Side-chain edits to a nanobody against a bacterial helix-turn-helix regulator

The starting design was a 123-residue nanobody, modelled with its three binding loops against a patch of helices and loops on a bacterial helix-turn-helix transcriptional regulator. None of these binders was made or tested, so every structure and binding effect is a prediction.

Target sequence: MVKFRKRSRPQQPQNVIGKQVRKLRHARELTQETLAAKCNGLGWDLGRGTLAKIEAAVRCVTDAERFVLAKALKQELGDLHPQDERAVLALFGE

Starting nanobody: DVQLVESGGGLVQPGGSLRLSCAASGFTSSPVIEGWFRQAPGKEREFIGAIIISIGGPFYAISEKGRFTISRDNSKNTLYLQMNSLRPEDTAVYYCAKGRLTDEPDSIRVFYWGQGTLVTVSS

Modelled complex:
């Protein structure tokens, strides 16, 4: 009997804003689908599944994408970033 | 018909400056990103930076080192690229474009290209 074993690999966040995006989306009572639709209205052809990956920090986010998310959530860019230096340093394995 | 017309290209000495303009006319369905690209001889077209009209910006390619500034005059429907401290490797045809961000990162779907304006940096 051959057992298939999935290889465990280190989890490293691919963005620093995903948790805050999720928090702010929930605070405004928006679904991921609705937030993605708001981003589409601002010029970003964002899928709900991709937004889920962004919120889970398993997809990188560009500067332009951060601008769109901030506008769609009615926030400033700084409001999307973690306020805790430890959370930022954890992205670099420190 | 949507038309994008670049101007302001030309010959400039190293260390010099140029300001490119991109005048837009016509109507578009809903492109919300206006940006600049360039193509040096024998190379692929590369992104410089863009403005998202409804939000602002500008935002720039990671390789951009702060020598270029993008701005927009809404009353003239004109996008600008201010280029300072020019170097011979900046020699290229410069294009303005209108498009949208895609679902993939670092990807822009361009719906409209200008014809380009040549910038030559040579002593």

Residues are numbered sequentially along each chain, not by an antibody scheme. In the binder's CDR3, L101, T102 and D103 made backbone hydrogen bonds along the target loop from G43 to D45, while R100 and R109 formed salt bridges with target D45. Binder P105 rested on target R59. In CDR2, I52 and F59 lay against target A64, and I55 against target L42, F67, V68 and K71. CDR1 reached target L42 and G43 through V32. Each variant edited the running best binder, initially this design.

The first variant combined I55W with P105R, and predicted binding was greatly reduced. No reliable pose emerged, so the new contacts are unknown. Tryptophan may have been too bulky for the isoleucine's place by target F67 and V68, and arginine would have brought a positive charge near target R59.

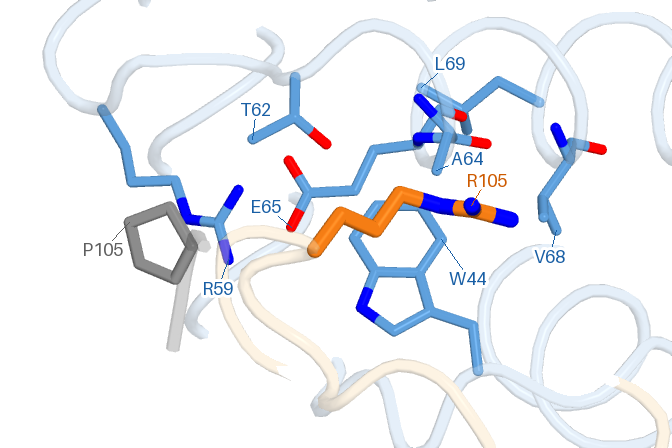
P105R overlaid on the earlier pose near target R59, T62 and E65, with the old side chain gray, the new one orange and target residues blue. Each close-up shows one of several predicted models, with close polar atoms joined by dashes; a bond that most other predictions lack is treated as absent in the text.

R100L with P105L also cut predicted binding sharply, and the model could not place the binder with confidence. Binder R100 had hydrogen-bonded to the backbone of target N40 and paired with target D45. A leucine side chain can do neither, though losing the proline against target R59 may also have mattered.

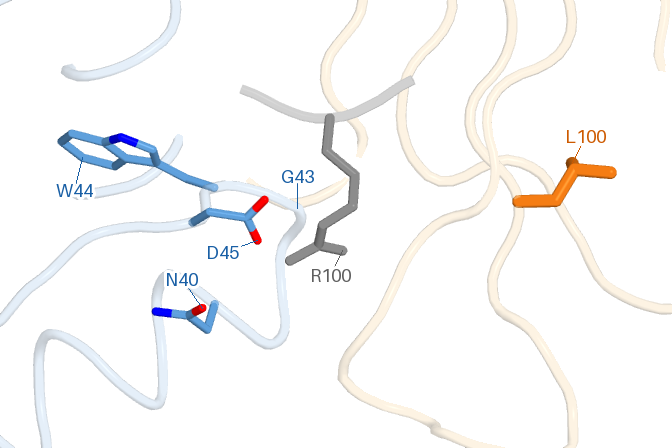
R100L overlaid on the earlier pose, with target N40, G43, W44 and D45.

With P105E and D106L, predicted binding was much reduced, again without a trustworthy pose. Binder D106 had only grazed target T62, whereas P105 had sat against target R59. Proline restricts the backbone and may have helped shape CDR3, but the two edits cannot be separated.

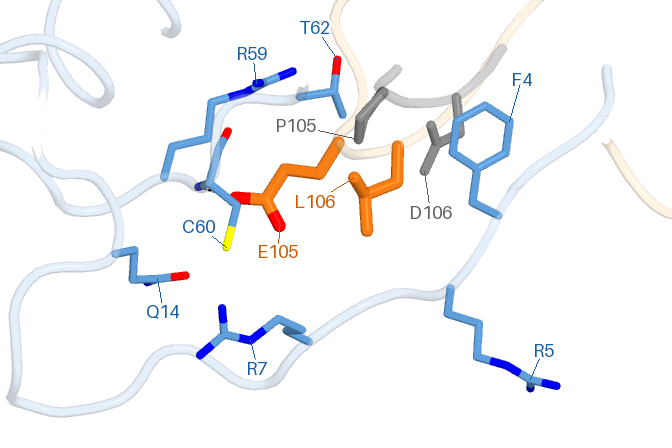
P105E and D106L, with target residues including R59, C60 and T62.

V32N and F59I together reduced predicted binding. The asparagine kept the valine's contacts with target L42 and G43, and both it and binder S54 gained hydrogen bonds to the L42 backbone. Binder I59, however, lost the phenylalanine's contact with target A64, which may have outweighed those gains.

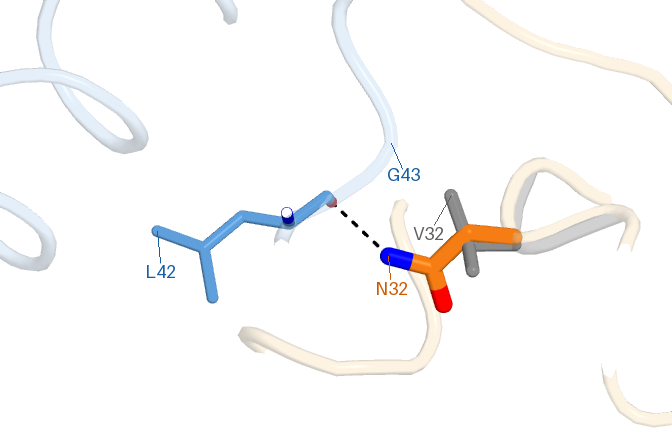
V32N beside target L42 and G43, with the old binder overlaid on the new pose.

P31N and D106G together improved predicted binding, and this variant became the running best. Binder N31 settled against target G41, where the proline had made no lasting contact, while binder V32 lost its contact with target G43. G106 only brushed target T62 and E65. The new CDR1 contact may have helped, as may removing a negative charge near target E65.

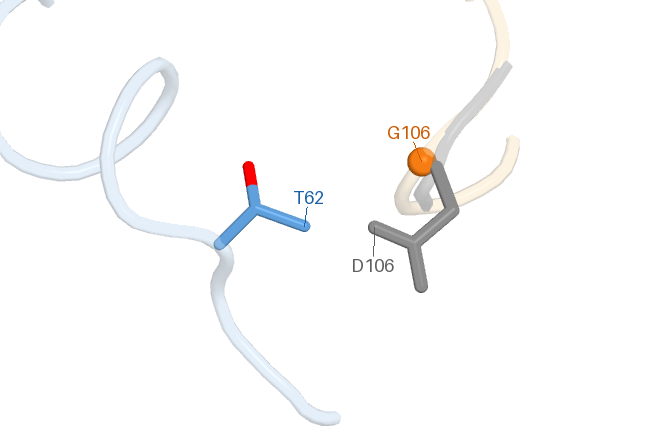
D106G beside target T62.

Adding I55M and T102V to that design greatly reduced predicted binding. Binder I55 had touched target L42, F67 and K71, and methionine exchanged L42 for V68. The valine preserved the backbone hydrogen bond to target W44. Such modest contact changes do not explain so large a loss.

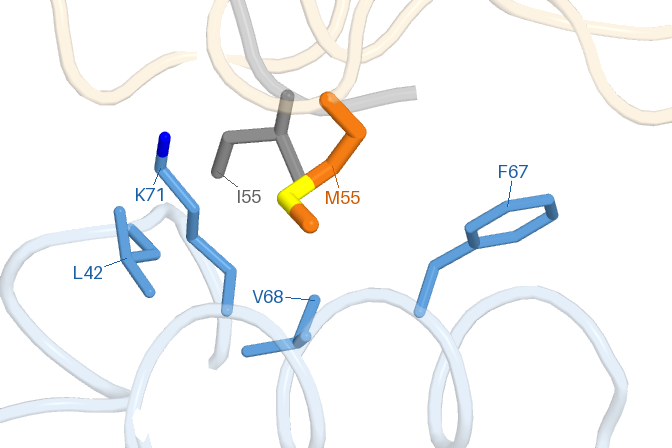
I55M among target L42, F67, V68 and K71.

V32Y with S54A improved predicted binding, and both edits were carried forward alongside P31N and D106G. Neither valine nor tyrosine at binder position 32 held a steady contact here. Binder S54 had skimmed target K71, and alanine skimmed both L42 and K71. A methyl group might suit this largely nonpolar patch, but the contacts offer no clear explanation.

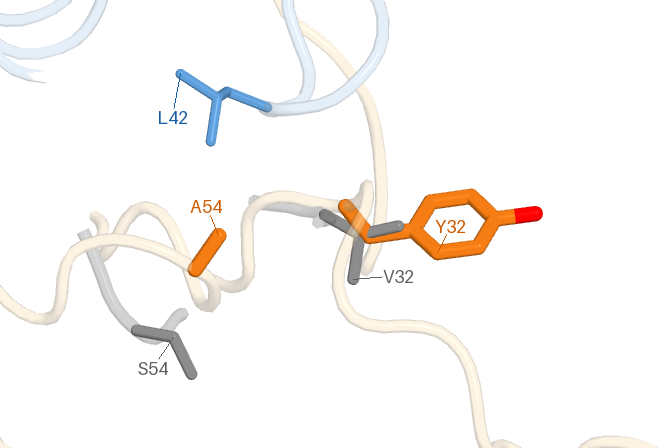
S54A and V32Y, with target L42.

Next came I55W with D103N, which left predicted binding far below the running best. The tryptophan gave up the isoleucine's packing against target F67, V68 and K71. The asparagine kept all the aspartate's contacts, including hydrogen bonds to target G47 and T50. Elsewhere, binder F59 reached target F67, but binder R109 lost its salt bridge to target D45. The lost packing and salt bridge are both plausible causes.

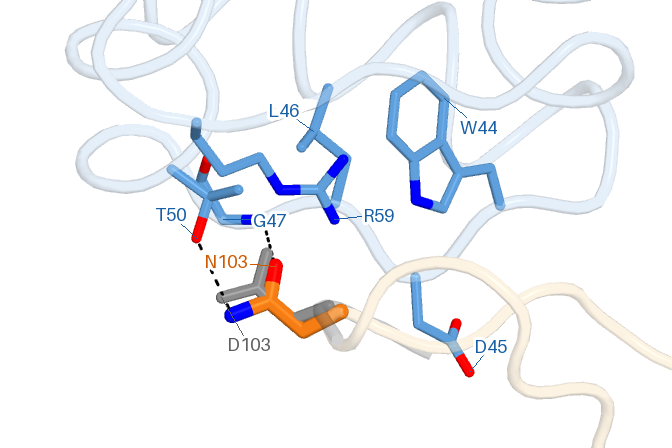
D103N with target W44 through G47, T50 and R59.

P58V and L101R reduced predicted binding steeply and gave no dependable pose. Binder P58 had been only at the fringe of target F67. L101 had been central, nestling against target W44 and A64 while its backbone bonded to target G43 and D45. A long, charged arginine probably suited that nonpolar spot poorly, although it was not tried alone.

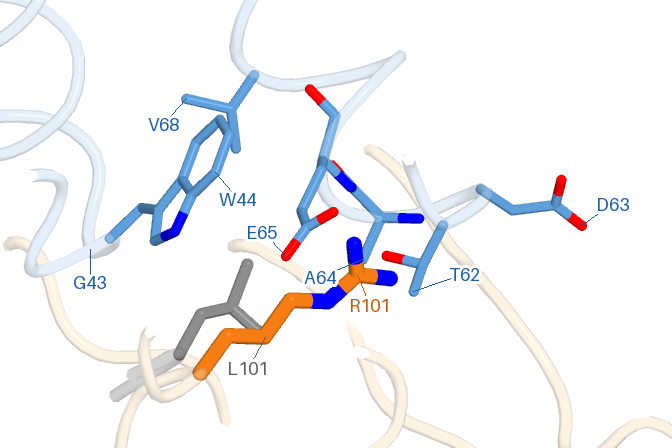
L101R overlaid on the earlier pose, near target G43, W44, A64 and V68.

For F59M with R109K, predicted binding was again greatly reduced. Neither new side chain stayed in contact with the target, so the ring's packing against target A64 and the arginine's salt bridge to target D45 both disappeared. Binder I52 also came away from A64. Lysine kept the positive charge, but may have lacked arginine's reach and forked hydrogen-bonding tip.

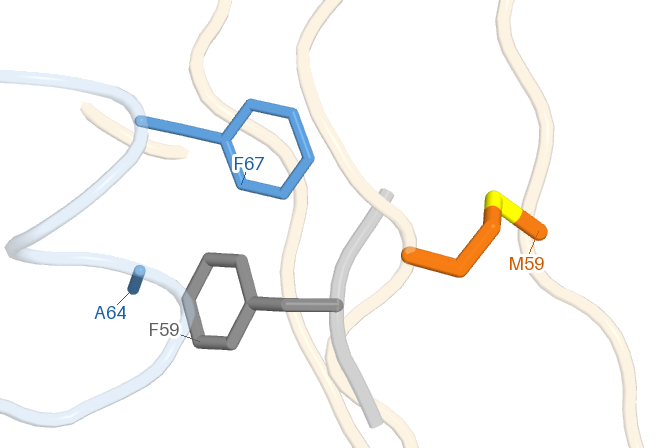
F59M with target A64 and F67.

Pairing P58N with P105W brought a large reduction in predicted binding. Asparagine grazed target F67 and tryptophan lay against target R59 and C60, just as the respective prolines had. Binder I55 lost its contact with target V68. That seems little for such a drop, so the prolines may have mattered through loop shape.

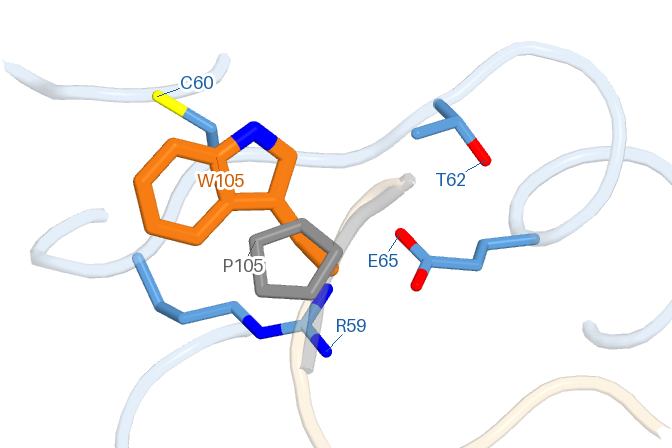
P105W beside target R59, C60, T62 and E65.

F59I returned alongside R109I, and predicted binding was strongly reduced. Binder position 59 again lost target A64, and the uncharged I109 could not form a salt bridge with target D45. Binder I55 also slipped off target F67 and V68, although binder I52 picked up V68. The cost may therefore have been spread across CDR2 and CDR3.

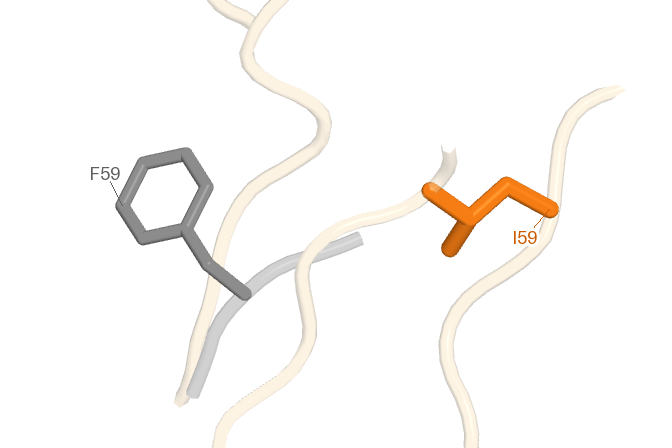
F59I with the old binder overlaid on the new pose and no target residue close enough to draw.

I52T plus G57V reduced predicted binding. Binder I52 had been leaning on target A64 and F67, whereas the smaller, more polar threonine merely brushed target L42. V57 made firmer contact with target F67 than glycine had, apparently without making up the difference.

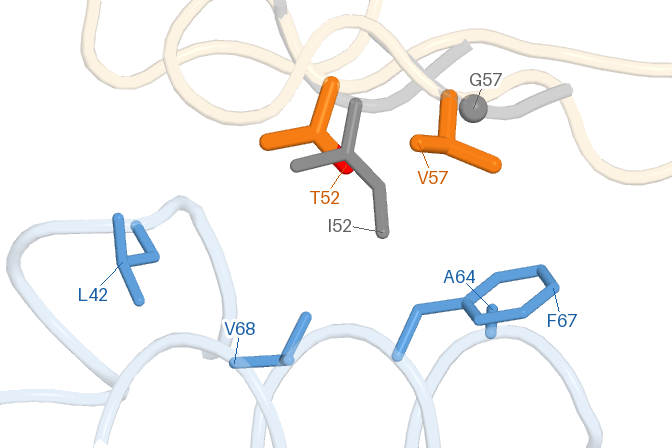
I52T and G57V with target L42, A64, F67 and V68.

With I52V and D103G, predicted binding fell a long way. Valine held on to target F67 but not A64, and binder I55 lost target V68. Glycine retained only the backbone hydrogen bond to target R59. Gone were the aspartate's bonds to the target backbone at D45 and G47, along with its hydrogen bond and packing at target T50. Dismantling that network was probably costly, though the shorter side chain at binder position 52 may have contributed.

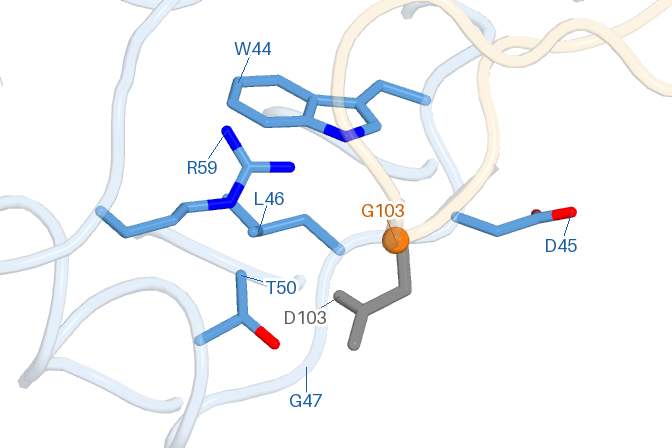
D103G with target W44 through G47, T50 and R59.

The combination of F59Y and R100Q greatly reduced predicted binding. Tyrosine preserved the contact with target A64 and added target D63. Glutamine still lay against target G43, but lost the arginine's hydrogen bond to target N40 and its salt bridge to target D45. Binder I55 also lost target V68. The missing polar contacts are a likely cause, but a cost from the tyrosine cannot be excluded.

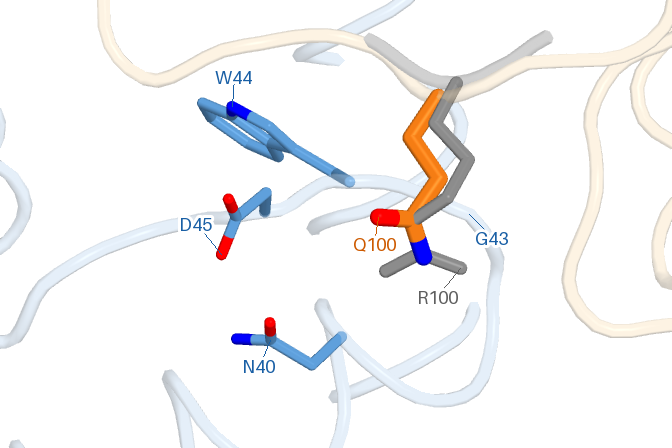
R100Q with target N40, G43, W44 and D45.

After T102N and E104Q, predicted binding was reduced. Binder N102 kept the backbone hydrogen bond to target W44, and Q104, like the glutamate, only skirted target R59 and E65. Binder F59 gained contacts with target D63 and F67, while binder I52 lost target A64. These mixed shifts leave the result unexplained.

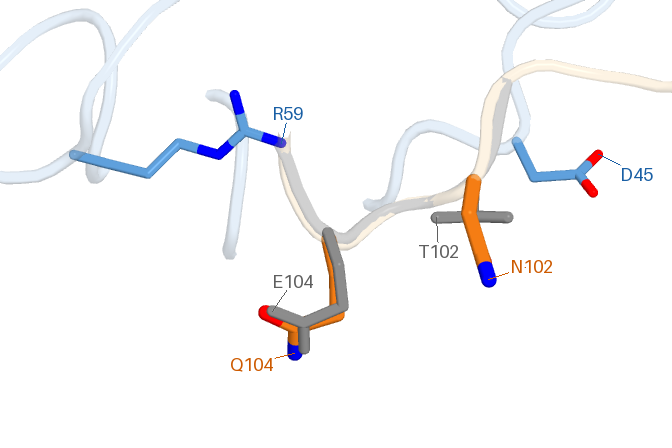
T102N and E104Q with target D45 and R59.

The best design overall carried P31N, V32Y, S54A and D106G. Its predicted binding was greatly improved over the start, and its interface was modelled with confidence.

Final nanobody: DVQLVESGGGLVQPGGSLRLSCAASGFTSSNYIEGWFRQAPGKEREFIGAIIIAIGGPFYAISEKGRFTISRDNSKNTLYLQMNSLRPEDTAVYYCAKGRLTDEPGSIRVFYWGQGTLVTVSS

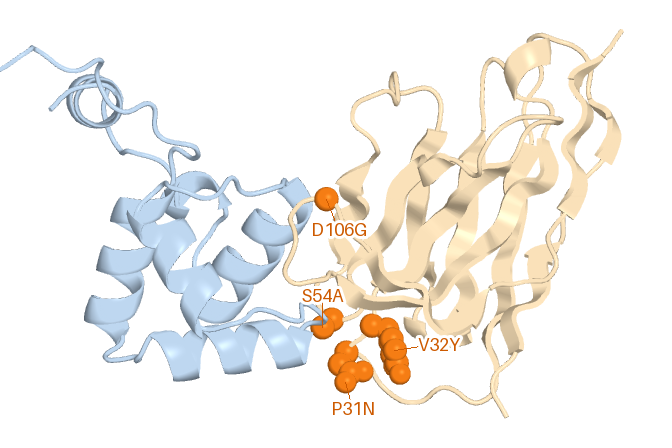
The final complex, with the target pale blue, the binder pale orange and the side chains that differ from the start as orange spheres.

Against this target, the predictions favor a CDR3 whose backbone runs along target G43, W44 and D45. On the binder, that goes with arginines at 100 and 109 to pair with target D45, a nonpolar leucine at 101 against target W44 and A64, threonine at 102, aspartate at 103 to hydrogen-bond with target G47 and T50, and proline at 105 against target R59 and C60. In CDR2, they favor isoleucines at 52 and 55 and an aromatic ring at 59, together covering the target's helical face at A64, F67, V68 and K71.

Because the edits came in pairs, each single-position preference is an inference. The predicted gains came at the edge of the interface, from binder N31 with G106 and Y32 with A54. The predictions argue against replacing either arginine, putting charge at binder position 101 or tryptophan at 55, trimming the side chains at 52, 59 or 103, and giving up the prolines at 58 and 105.